Q: The target is an acyl-CoA thioester hydrolase from Bacillota.

Target sequence: MREIIIEEQDDKEGLESLYVRRANYYETDKMGIIHHSNYIRWFEEARLHYMEEMGWPFTKVEAMGIIIPVLSVDCQYKSMVRYDDIVDIYTKITRFSGVRMTIGYRVLDSETGELRCTGETTHCFLNGDYKPVRMKREYLELYEVFMSHVAVE

Starting minibinder sequence: GETLYVDLEVPSDDVEEATGIVYMEFTNVKDVEDDDEEFYLAAFDVEVLKAVAKLPDNYEADVTITKEITYDENGNATRYVFTANINVRKKQ

Co-folded model of the target and the binder:
């Protein structure tokens, strides 16, 4: 059985990305329940997928000399995910100033639509010396792409 | 002008709670951009992350950030001070 990836849906709705993945056995505890630490990793998978959909895969951003650290992570656990469940992970940029970015996540059961987890990450943009960059001045094309994907004013 | 002060020690194994401070001051700032506050805050956030990353995995940190901004007579920021008060506790 292969993982289900839906790559085409996001662009028509504009401001939210969908990443579909299967919960794997190695992500579970002894009871077959996904350990909560894996949601942070799933958020990363989903945001990297979103960047790829924008035409700016993370490798391209790194090649420009941009580092995007995670400054904070918030997770709110709503219901348990079990081994072999399929989840839909919705990702949206809720804030982007050109220096900082906030990303929101919703993890839903793919079959039932049940809410499993919500989350939020905050980021900044650094150069190779680990100093902040002003995306609007230094990386205008990428700035405009991120700005055009902000879900909220 | 930039100054950095970090006071967050790695707790020993029997320590249940500890506190720390990260302080950063930016003076003679350029008043050119409307994103300057977030720019200097991002620099500060990186230093807080570096400090917290040194904590052992069995500890977690709550960070409360305060800021002080000094303005000139035209309303342009000339100085930013950021302080993070860090409360460290053992994970459950």
């Amino acid at each position: 059985m292969r993982e289900i990836i839906i790559e085409e849906q996001d662009d028509k709705e504009g401001l939210e990305s969908l990443y579909v993945r299967r919960a794997n056995y190695y992500e579970t505890d002894k009871m077959g329940i996904i350990h909560h630490s894996n949601y942070i990793r799933w958020f990363e998978e989903a945001r990297l997928h979103y960047m790829e959909e924008m035409g700016w895969p993370f490798t391209k951003v790194e090649a420009m000399g941009i580092i995007i650290p995670v400054l904070s992570v918030d997770c709110q656990y709503k219901s348990m995910v079990r081994y072999d469940d399929i989840v839909d992970i919705y990702t949206k940029i809720t804030r982007f100033s050109g220096v900082r970015m906030t990303i929101g996540y919703r993890v839903l059961d793919s079959e039932t639509g049940e809410l499993r987890c919500t989350g939020e990450t905050t980021h900044c943009f650094l150069n190779g010396d680990y100093k902040p960059v002003r995306m609007k001045r230094e990386y205008l094309e990428l700035y405009e792409v991120f700005m055009s994907h902000v879900a909220v004013e | 002008g930039e100054t950095l002060y970090v006071d967050l020690e790695v707790p020993s194994d029997d320590v249940e709670e500890a506190t720390g401070i990260v302080y950063m001051e930016f003076t003679n700032v350029k008043d050119v951009e409307d994103d300057d506050e977030e720019f200097y805050l991002a620099a500060f956030d990186v230093e807080v992350l570096k400090a917290v990353a040194k904590l052992p995995d069995n500890y977690e940190a709550d960070v409360t950030i305060t800021k002080e901004i000094t303005y000139d007579e035209n309303g342009n920021a000339t100085r930013y001070v950021f302080t993070a008060n860090i409360n460290v506790r053992k994970k459950q």

A: All structures and outcomes here are predicted rather than measured, so real binding may differ.

Q: What does E33->G do in the binder?

A: The predicted stability of the complex is about unchanged. E33, in a loop, lies against target R134 and R137 and forms a salt bridge with the latter. Glycine keeps no steady contact, which suggests that the bridge contributes little. The starting design remains the baseline, the best design so far.

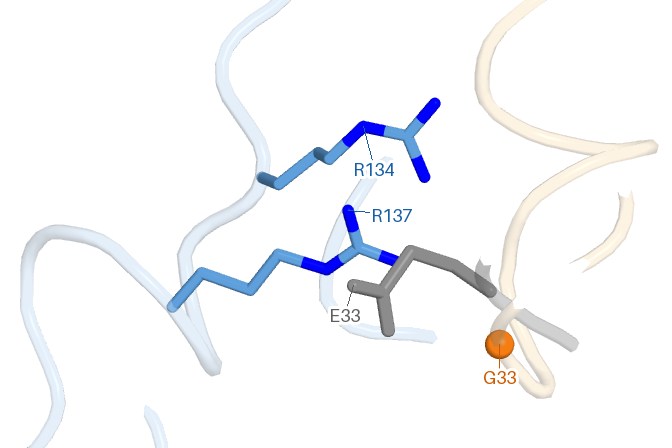
E33->G near target R134 and R137, with the old side chain in gray, the new residue in orange and target residues in blue. These views use one predicted model apiece and draw its polar contacts as dashes; some don't hold up in repeat predictions, and the text doesn't count them.

Q: What about D45->F, in the binder's first helix?

A: It is predicted to destabilize the complex. D45 forms a salt bridge with target R100, which a nonpolar ring cannot replace. That loss may be the cause, but the variant cannot be placed reliably on the target, so its contacts are unknown.

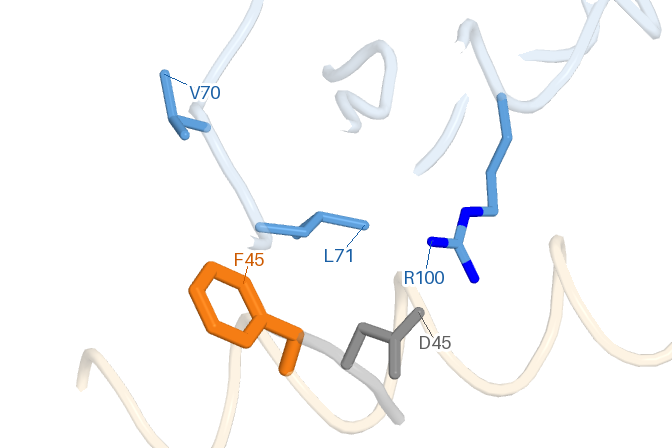
D45->F with target V70, L71 and R100.

Q: And E38->I, in the same helix?

A: This is also predicted to destabilize the complex. E38 forms a salt bridge with target R95, hydrogen-bonds to S97 and rests against V99 and R100. With isoleucine, the binder's position becomes uncertain, plausibly because a hydrocarbon side chain offers neither polar interaction.

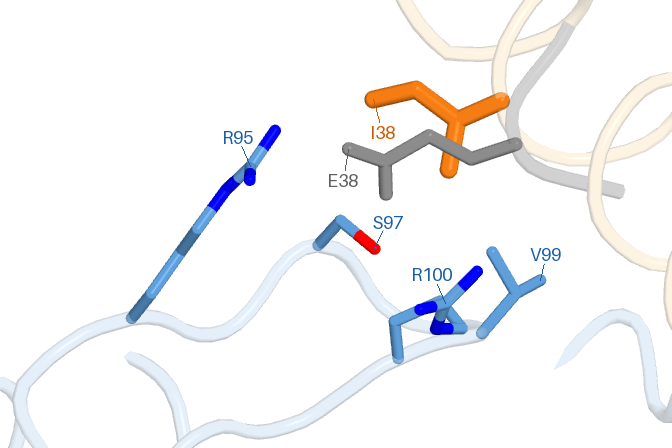
E38->I among target R95, S97, V99 and R100.

Q: How does F39->Y fare?

A: It is predicted to stabilize the complex and enters the baseline. F39, on the helix, touches target V99, P132, V133 and R134, while tyrosine keeps only P132 and R134. Elsewhere, binder D34 gains a salt bridge with target K136, and binder E38 and L41 settle against target S97 and R100, respectively. The added hydroxyl has no evident partner, so the benefit may come from how the surrounding residues sit.

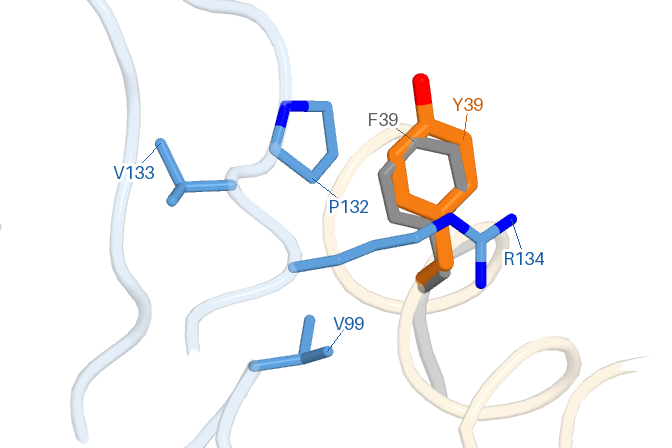
F39->Y beside target V99, P132, V133 and R134.

Q: What happens with E38->D?

A: The prediction is a more stable complex, so D38 joins Y39 in the baseline. Aspartate keeps the salt bridge with target R95, the hydrogen bond to S97 and the packing against S97, V99 and R100. These unchanged contacts do not explain the gain, though a shorter side chain may give up less freedom in making them.

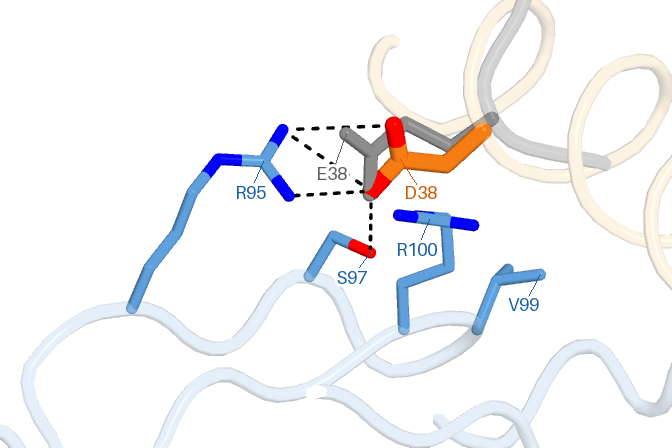
E38->D with target R95, S97, V99 and R100.

Q: What does Y39->D do?

A: It is predicted to destabilize the complex greatly. Tyrosine lies against target P132 and R134, whereas the aspartate variant has no dependable bound arrangement. Even with an arginine nearby, a small charged group seems a poor replacement for a broad aromatic surface.

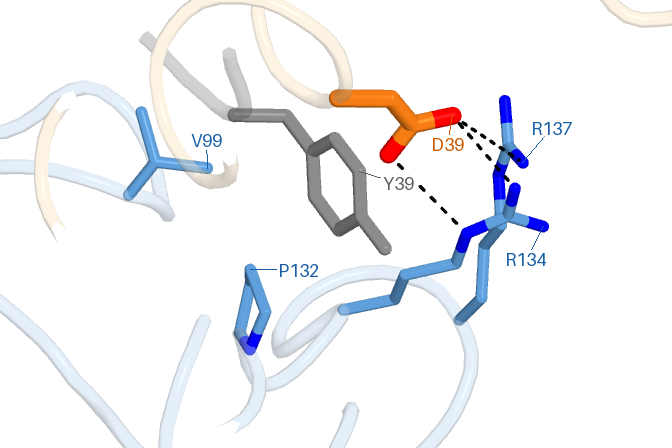
Y39->D near target V99, P132, R134 and R137.

Q: And L41->F?

A: Predicted stability stays about level, and the baseline keeps leucine. Either side chain at this helix position leans on target R100, although with phenylalanine binder A43 loses touch with target P132. The ring appears to offer no net advantage.

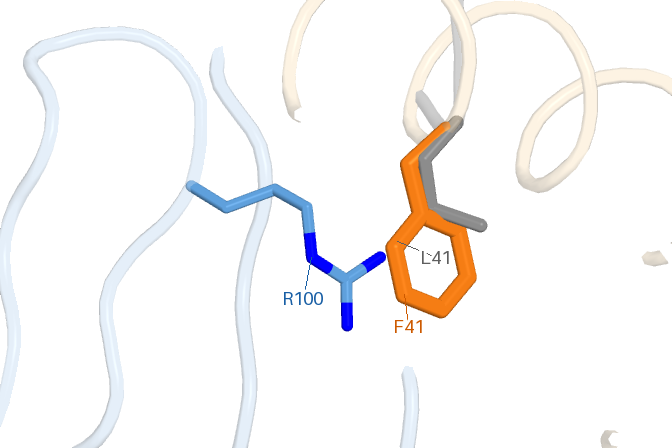
L41->F next to target R100.

Q: How about D45->L?

A: A large destabilization of the complex is predicted. In the current baseline, D45 both touches target L71 and forms its salt bridge with R100. Leucine preserves only the L71 contact, and binder L49 separates from target P69. Binder D38 picks up a bridge to R100, but that apparently cannot make up for the losses.

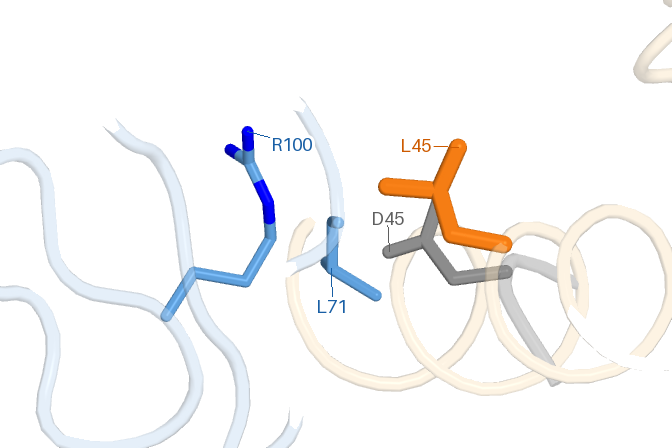
D45->L with target L71 and R100.

Q: What comes of D45->W?

A: It is predicted to destabilize the complex. Tryptophan likewise touches target L71 and gives up the bridge to target R100, which again pairs with binder D38. This time binder L49 loses contact with L71. Added nonpolar surface does not seem to replace a polar partner for the arginine.

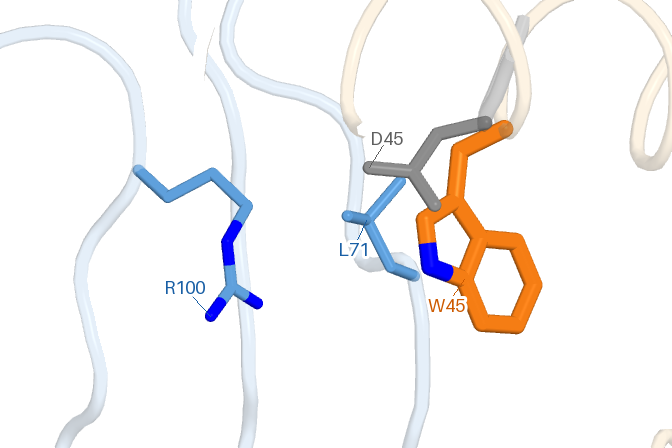
D45->W beside target L71 and R100.

Q: What is the effect of A42->Y?

A: The complex is predicted to be far less stable. A42 sits on the helix against target C124 and P132, and with tyrosine there the binder has no reliable placement. A likely reading is that the space accommodates a methyl group but not a large ring.

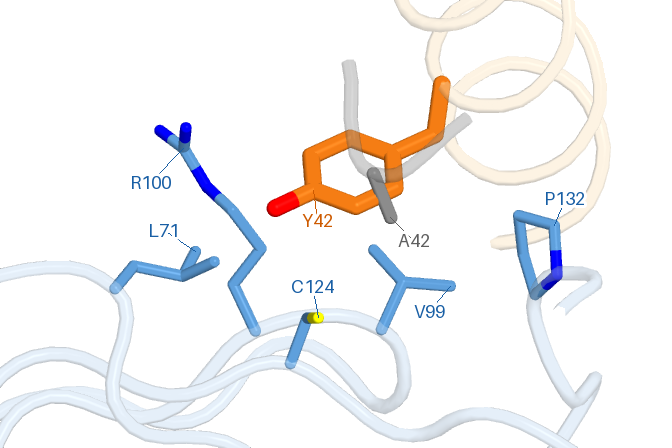
A42->Y among target L71, V99, R100, C124 and P132.

Q: And D36->A?

A: This substitution is predicted to stabilize the complex and is carried forward with D38 and Y39. D36, early in the helix, forms a salt bridge with target R134, which alanine only grazes. Binder A42 also loses its contact with target C124. Those losses do not account for the improvement. Alanine may favor the helix or ease repulsion in this very acidic stretch of the binder.

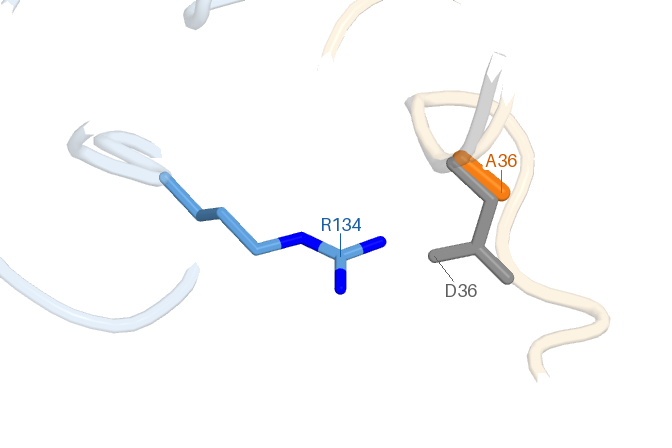
D36->A next to target R134.

Q: What does E33->G do on this baseline?

A: It leaves predicted stability much the same and is not kept. E33 now only brushes target R134 and R137, and glycine retains a faint contact with R137. Binder D31 gains a salt bridge with that arginine, suggesting that neighboring loop acids can stand in for one another.

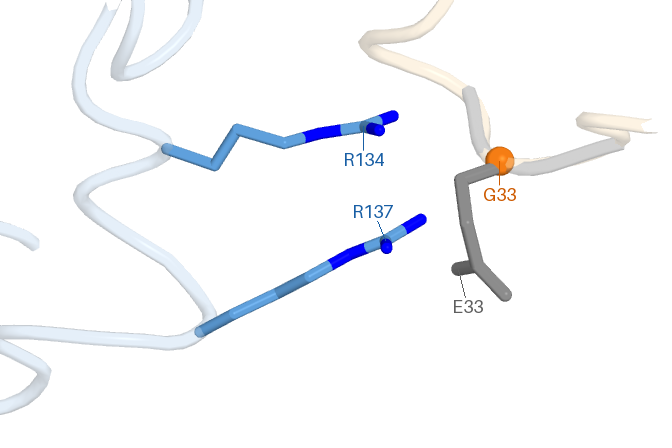
E33->G with target R134 and R137.

Q: How does D45->N turn out?

A: The complex is predicted to be about as stable as before, so D45 stays. Asparagine still touches target L71 and replaces the salt bridge to target R100 with a hydrogen bond, while binder A42 gains contact with R100. Set beside the phenylalanine, leucine and tryptophan trials, this suggests that a compact polar partner for R100 matters more than the charge itself.

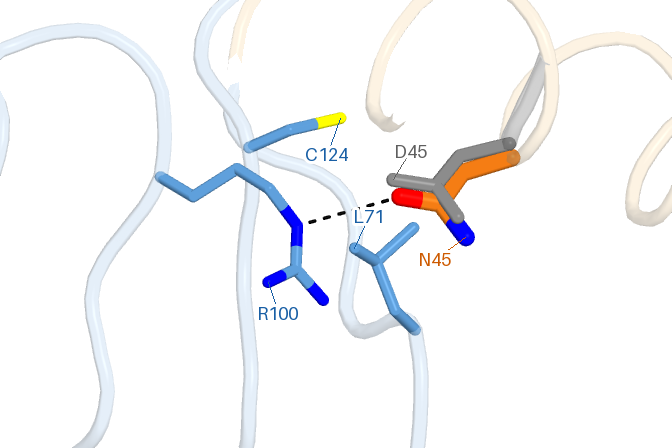
D45->N near target L71, R100 and C124.

Q: What about D34->Y, in the loop?

A: No real change in stability is predicted, and the baseline keeps D34. Aspartate forms a salt bridge with target K136. Tyrosine instead lies against that lysine and hydrogen-bonds to the backbone of target S97, apparently an even exchange.

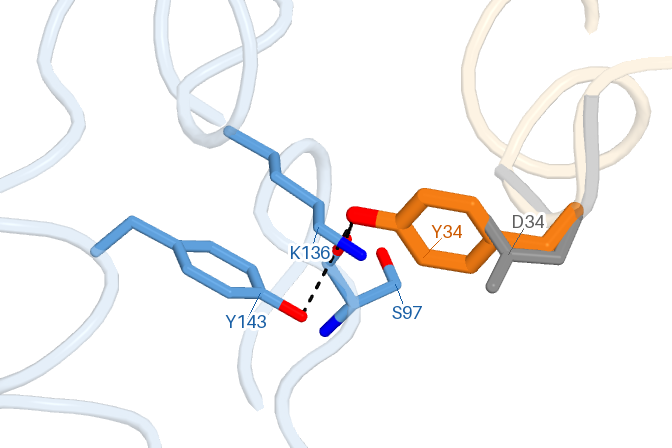
D34->Y with target S97, K136 and Y143.

Q: And Y39->Q?

A: It is predicted to destabilize the complex severely. Glutamine keeps contact with target R134, reaches V99 and hydrogen-bonds to the backbone of V133, but lacks tyrosine's packing against P132. Binder D34 also loses its bridge to target K136, and binder D35 its contact with target V99. As with aspartate, the missing aromatic ring is a plausible cause.

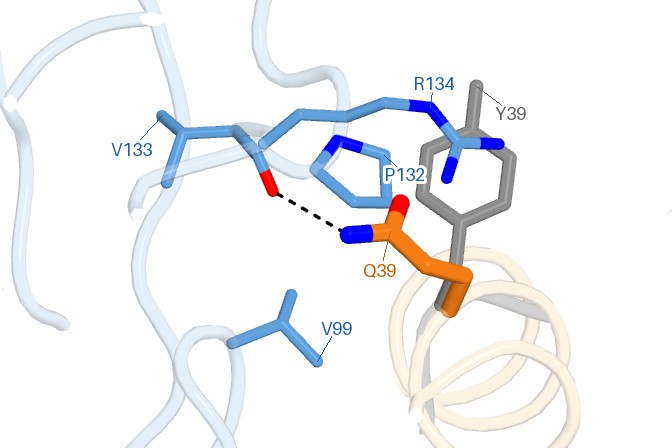
Y39->Q beside target V99, P132, V133 and R134.

Q: Which design is best overall?

A: The one carrying D36->A + E38->D + F39->Y. Its complex is predicted to be far more stable than that of the starting design, and its interface is modelled with confidence.

Final sequence: GETLYVDLEVPSDDVEEATGIVYMEFTNVKDVEDDAEDYYLAAFDVEVLKAVAKLPDNYEADVTITKEITYDENGNATRYVFTANINVRKKQ

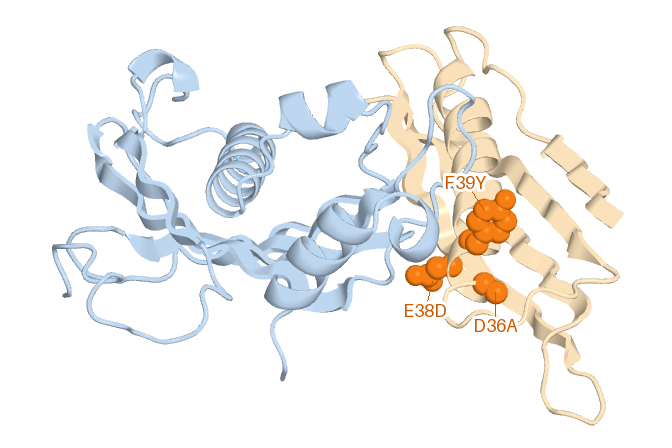
The whole final complex, with the target in pale blue, the binder in pale orange and the side chains that differ from the start as orange spheres.

Q: What does this target want from a binder?

A: The predictions favor a helix that offers polar partners to the target's arginines while covering the nonpolar surface beside them. Binder position 38 does best with aspartate, facing target R95 and S97. Position 39 favors an aromatic ring, tyrosine over phenylalanine, against target P132 and R134. Position 42 suits a small residue such as alanine, and position 45 aspartate or asparagine toward target R100. Farther along, binder V46 covers target L126 and Y130, and binder L49 covers target P69 and L71, though neither is varied here.

Binder positions 33, 34 and 41 tolerate the substitutions tried, and 36 does better as alanine, so not every salt bridge is worth keeping. The predictions argue against hydrophobic replacements at 38 or 45, a bulky ring at 42, and trading the ring at 39 for a charged or amide side chain.